Researcher: The target is a Nif11 domain-containing protein from Acaryochloris: MSSSSLLLSRKDALHILSEERGRSPAHPLDPSLISKWCADLGFASGLQEFDEAQMAQLRAMNQHYFQGGSRIELLEKMRNPKWYQSPN

The starting antibody Fv, numbered sequentially along each chain, is: VH: EVQLVESGGGLVQPGGSLRLSCAASGFIFRLADMSWVRQAPGKGPEWVANINFFGGKTHYVDSVKGRFTISRDNAKNSLYLQMNSLRAEDTAVYYCARDIGFFPAFYYWGQGTLVTVSS VL: DIQMTQSPSSLSASVGDRVTVTCRASEFIDKNLNWYQQKPGKAPKVLIYAANKLRSGVPSRFSGSGSGTDFTLTISSLQPEDFATYYCQQDYNNKLTFGQGTKLEIK

Modeller: All structures and binding outcomes here are predictions, with no measured affinities behind them.

Researcher: What happens with heavy Gly55Ser in CDR-H2 and light Tyr92Arg in CDR-L3?

Modeller: They are expected to help greatly, and both enter the reference, our running best. The contacts don't explain the gain. Ser55 only grazes target Glu52, and Arg92 gives up the tyrosine's packing on target Pro87. Heavy Lys57 also loses its salt bridge to target Glu52.

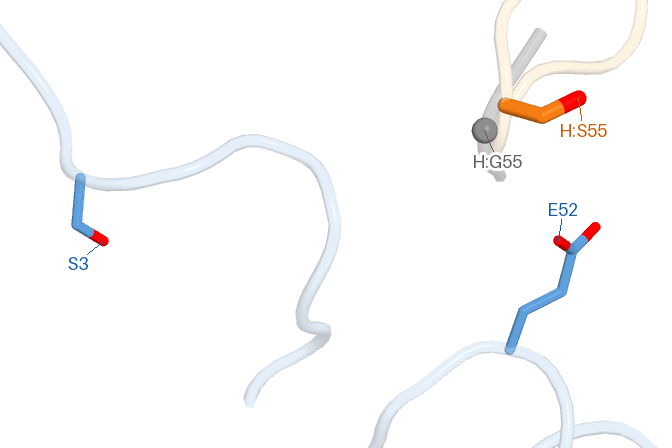
Heavy Gly55Ser near target Ser3 and Glu52, with the old residue gray, the new one orange and the target blue. Throughout, dashed lines are the polar contacts of just the one model drawn; the description keeps to bonds found in a majority of the models.

Researcher: How about heavy Leu31Pro, Asn52Tyr and Phe102Leu, one in each heavy CDR?

Modeller: That set is expected to hurt badly, and the complex cannot be placed reliably. In the reference, Leu31 lies against target Asp12, His15 and Ile16, and Phe102 against target Glu20, Asn62, Gln63 and Phe66. Disturbing both patches may be too much, though Tyr52 could contribute.

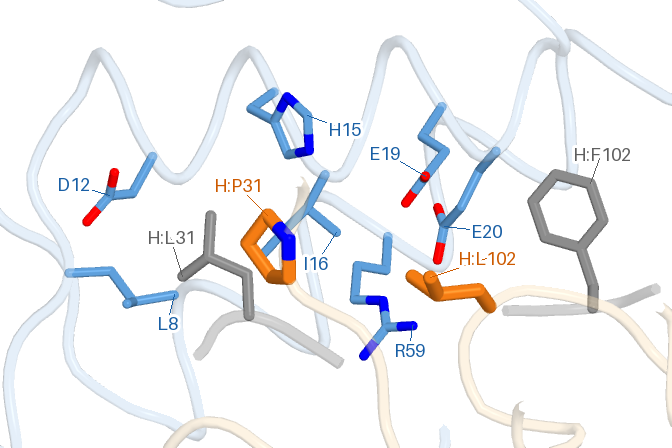
Heavy Phe102Leu and Leu31Pro, overlaid on the earlier pose, near target Asp12, His15, Ile16 and Glu20.

Researcher: And heavy Phe102Tyr with light Lys31Tyr in CDR-L1?

Modeller: Little change is expected, so the reference stays. Tyr102 shifts onto target Arg59, Ala60 and Gln85, keeps Gln63, and hydrogen-bonds to the Gln85 backbone. Light Tyr31 reaches target Gln67. Lost packing on target Glu20, Asn62 and Phe66 may offset these gains.

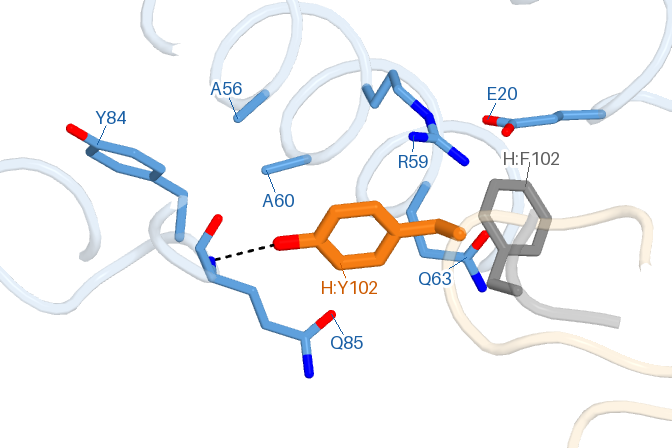
Heavy Phe102Tyr among target Glu20, Arg59, Ala60, Gln63 and Gln85.

Researcher: What do heavy Lys57Ser and Gly101Asn do?

Modeller: They are expected to hurt. In the reference, CDR-H2's Lys57 rests on target Asn88 and hydrogen-bonds to its backbone, which serine seems too short to reach. Asn101, in CDR-H3, merely brushes target Arg59, and neighbouring Phe102 loses target Asn62.

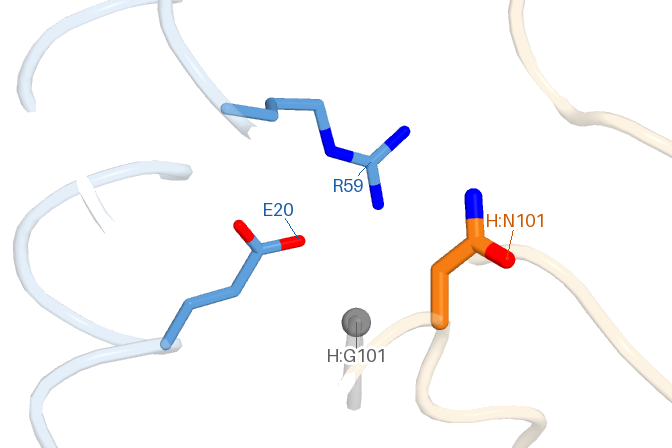
Heavy Gly101Asn beside target Glu20 and Arg59.

Researcher: Suppose heavy Phe102Tyr comes with heavy Phe54Leu in CDR-H2.

Modeller: This pairing is expected to hurt. Phe54 spans target Leu6, Leu7, Leu8, Asp51, Glu52 and Met55, while leucine keeps only Leu6 and Glu52. Tyr102 repeats its earlier contacts, so the missing ring at 54 is the likelier cause, despite a new hydrogen bond from heavy Ser55 to target Glu52.

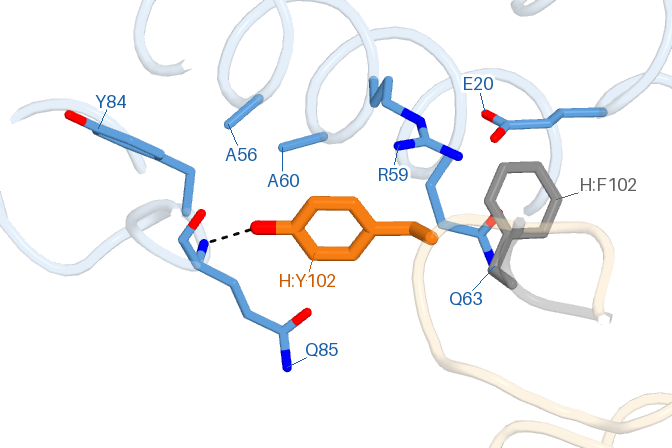
Heavy Phe102Tyr with target Arg59, Ala60, Gln63 and Gln85.

Researcher: What about heavy Ile100Leu and Phe102Asp, both in CDR-H3?

Modeller: They are expected to hurt severely, leaving no dependable binding geometry. Both original residues pack against target Glu20. Aspartate removes a ring and would bring negative charge near that glutamate, a plausible penalty, though Leu100's share is unknown.

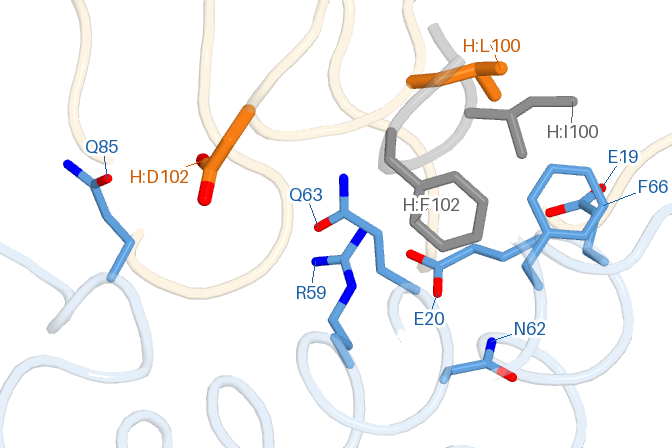
Heavy Phe102Asp and Ile100Leu, superimposed on the earlier pose, near target Glu19, Glu20, Gln63 and Phe66.

Researcher: And heavy Gly101Asp with Phe102Leu?

Modeller: These too are expected to hurt a great deal. Leu102 keeps target Glu20, Gln63 and Phe66 but loses Asn62. Asp101 skims target Glu20 and no longer approaches Arg59. Thinner packing, neighbouring acids or the loss of glycine's flexibility could each matter.

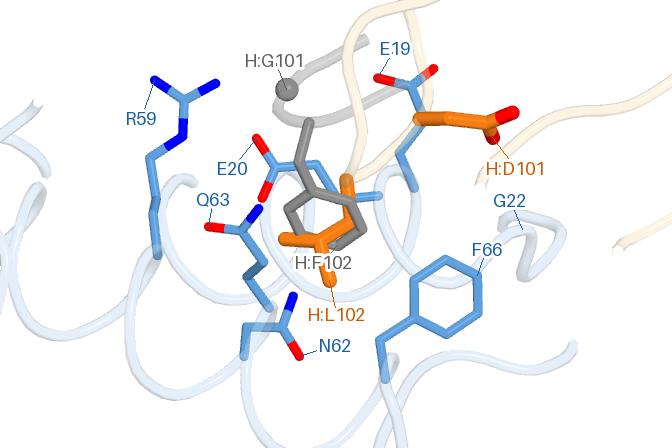
Heavy Phe102Leu and Gly101Asp near target Glu20, Arg59, Asn62, Gln63 and Phe66.

Researcher: How does the trial of heavy Leu31Val, Phe53Tyr and Phe102Ile fare?

Modeller: It is expected to hurt badly, with no trustworthy placement of the antibody. Leu31 and CDR-H2's Phe53 both cover target Ile16. Shortening one and adding a hydroxyl to the other may spoil that hydrophobic patch, while position 102 again loses its ring.

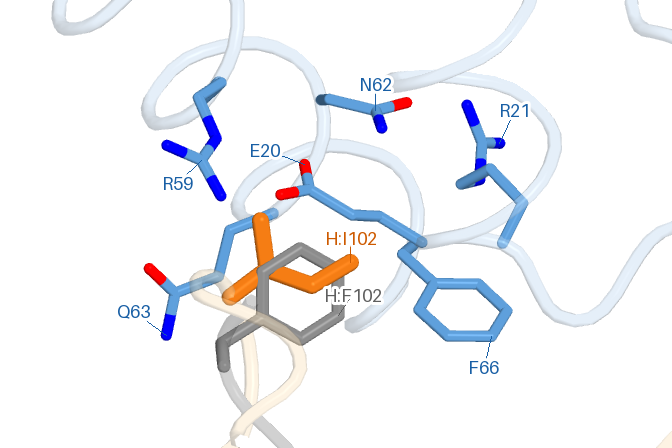
Heavy Phe102Ile with target Glu20, Arg59, Asn62, Gln63 and Phe66.

Researcher: What comes of heavy Lys57Arg, heavy Asp99Val and light Lys31Tyr?

Modeller: Together they are expected to help, and all three join the reference. Arg57 retains lysine's hold on target Asn88 and adds a salt bridge to target Glu52, probably because its broad guanidinium group can serve both. CDR-H3's Val99 and light Tyr31 make no lasting target contact, but indirect effects remain possible.

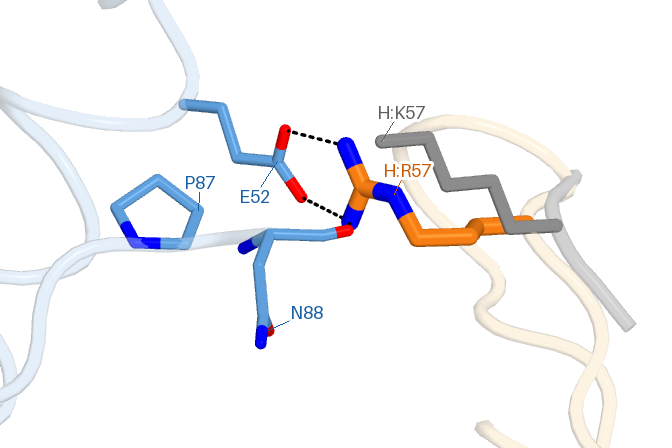
Heavy Lys57Arg near target Glu52, Pro87 and Asn88.

Researcher: Now take heavy Ile28Tyr in CDR-H1 with heavy Phe53Met.

Modeller: They are expected to hurt substantially. Tyr28 still meets target His15 and Met53 still meets target Ile16, but the antibody shifts. Despite some new contacts, heavy Phe54 loses target Leu7 and Asp51, and heavy Phe102 loses target Glu20. The original shapes may help seat the surrounding loops.

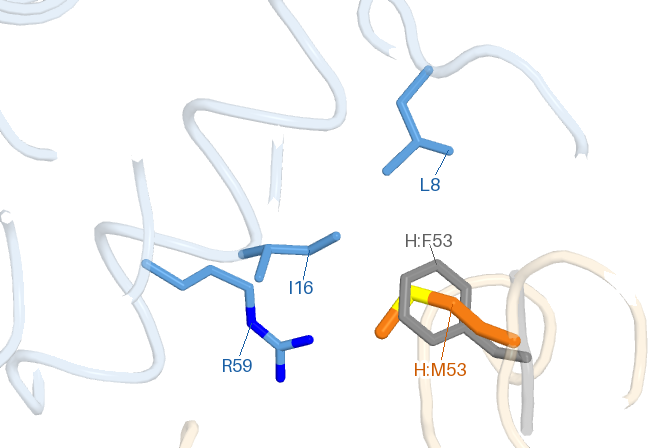
Heavy Phe53Met beside target Leu8, Ile16 and Arg59.

Researcher: What about heavy Leu31Tyr, Gly101Ser and Phe102Ser?

Modeller: The combination is expected to hurt sharply. Tyr31 hydrogen-bonds to target Asp12, and Ser101 to target Glu20 and Arg59. However, Tyr31 loses target His15, heavy Arg30 loses its salt bridge to target Asp12, and Ser102 keeps almost none of the ring's packing. The new hydrogen bonds apparently cannot repay those losses.

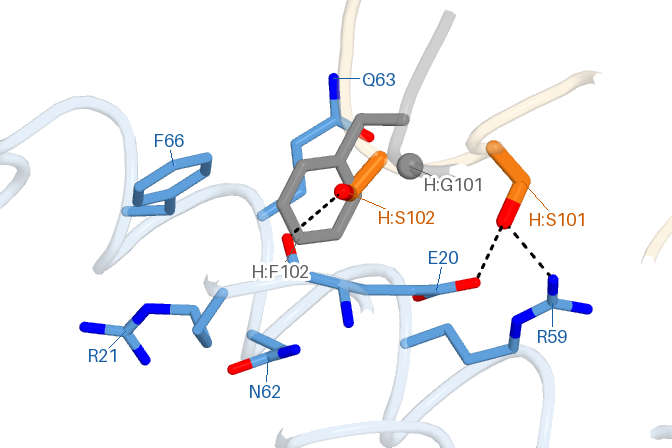
Heavy Phe102Ser and Gly101Ser among target Glu20, Arg59, Gln63 and Phe66.

Researcher: And heavy Phe102Tyr with light Asn32Gln in CDR-L1?

Modeller: This pair is expected to help, so the reference takes both. Tyr102 again lies on target Arg59, Ala60, Gln63 and Gln85, with its hydrogen bond to the Gln85 backbone. Light Gln32 just reaches target Gln85, heavy Phe103 gains target Gln63, and heavy Ile100 gains target Glu19. Since Tyr102 brought no net gain in earlier combinations, its value may depend on its surroundings.

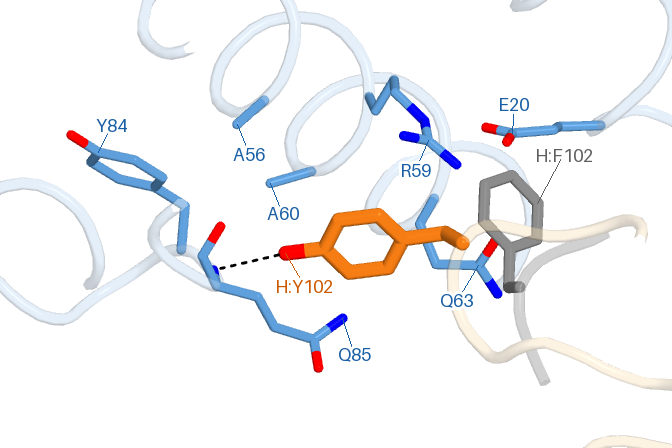
Heavy Phe102Tyr near target Arg59, Ala60, Gln63, Tyr84 and Gln85.

Researcher: What happens with heavy Leu31Asp and light Tyr31Trp?

Modeller: These are expected to hurt badly, and no reliable arrangement emerges. Aspartate would put charge beside target Asp12 and hydrophobic Ile16. Light Tyr31 now packs against and hydrogen-bonds to target Gln67, a fit that bulkier tryptophan may not reproduce. Either could be responsible.

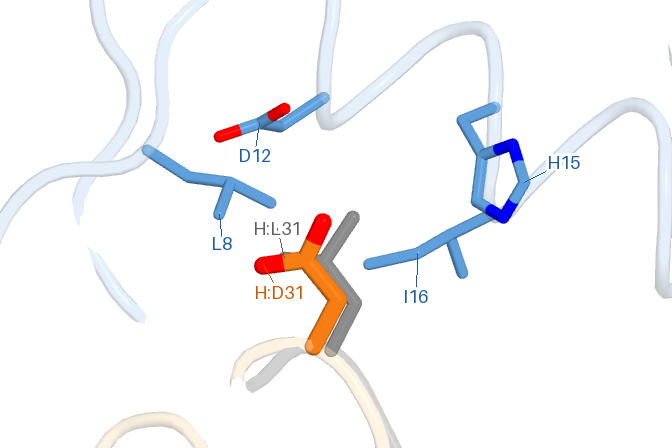
Heavy Leu31Asp, overlaid on the earlier pose, near target Leu8, Asp12, His15 and Ile16.

Researcher: How about heavy Phe103Tyr in CDR-H3 with light Asp30Ser in CDR-L1?

Modeller: They are expected to make little difference, and neither is kept. Tyr103 covers target Gln63 and Gln85 just as phenylalanine does, with no new hydrogen bond. Light position 30 has no persistent target contact either way.

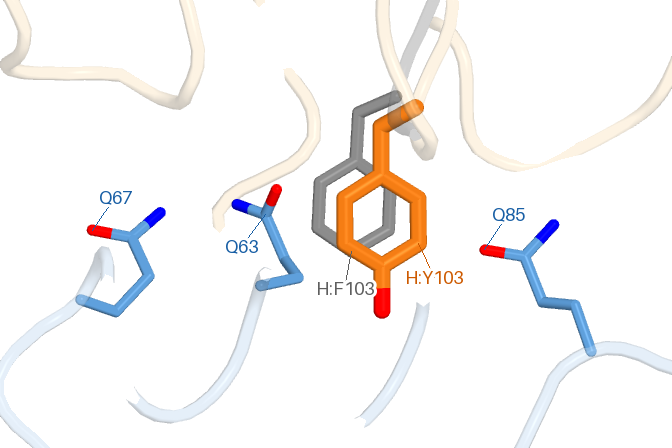
Heavy Phe103Tyr beside target Gln63, Gln67 and Gln85.

Researcher: And heavy Phe103Tyr together with heavy Asn52Asp and Tyr107Phe?

Modeller: That trio is expected to hurt. Asp52 sets a negative charge close to target Glu52. Heavy Arg57 loses target Asn88, Tyr102 loses its backbone hydrogen bond, and Tyr103 slips off target Gln85. Tyr103 was tolerated before and CDR-H3's position 107 stays off the target, so repulsion is the leading suspect.

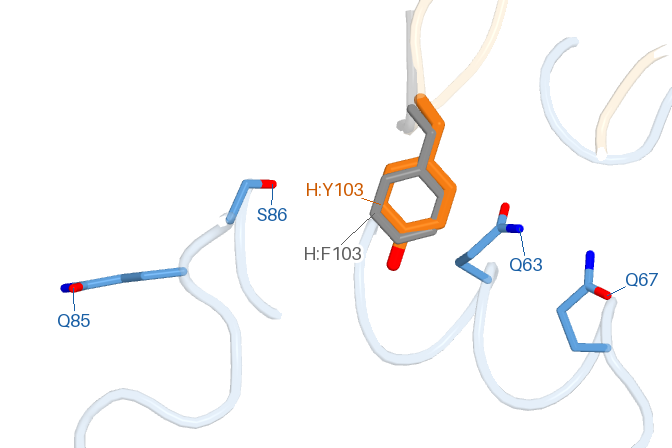
Heavy Phe103Tyr with target Gln63, Gln67, Gln85 and Ser86.

Researcher: Which design is best overall?

Modeller: The reference carrying heavy Gly55Ser, Lys57Arg, Asp99Val and Phe102Tyr, plus light Lys31Tyr, Asn32Gln and Tyr92Arg. It is predicted to bind far better than the start, with a confidently modelled interface. Its sequence is: VH: EVQLVESGGGLVQPGGSLRLSCAASGFIFRLADMSWVRQAPGKGPEWVANINFFSGRTHYVDSVKGRFTISRDNAKNSLYLQMNSLRAEDTAVYYCARVIGYFPAFYYWGQGTLVTVSS VL: DIQMTQSPSSLSASVGDRVTVTCRASEFIDYQLNWYQQKPGKAPKVLIYAANKLRSGVPSRFSGSGSGTDFTLTISSLQPEDFATYYCQQDRNNKLTFGQGTKLEIK

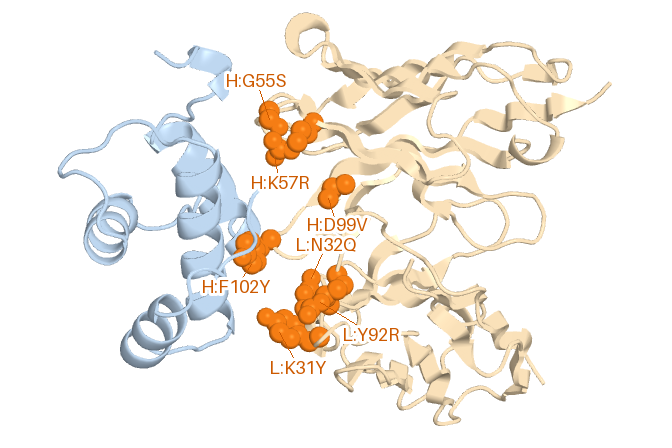
The final complex, with the target pale blue, the binder pale orange and side chains that differ from the start as orange spheres.

Researcher: What does this target want from a binder?

Modeller: The predictions favor hydrophobic heavy Ile28, Leu31 and Phe53 against the target helix bearing His15 and Ile16, and a broad ring at heavy 54 across target Leu6 to Leu8 and Met55. Heavy arginines at 30, 57 and 98 pair with target Asp12, Glu52 and Glu19, respectively. Heavy 102 and 103 suit aromatics around target Gln63 and Gln85, while light Tyr31 and framework Tyr49 cover target Gln67 and Phe66.

Because replacements came in groups, individual effects remain inferences. Still, the predictions argue against new acids at heavy 31, 52, 101 or 102, against shortening heavy 57, and against giving up the rings at heavy 53, 54 or 102.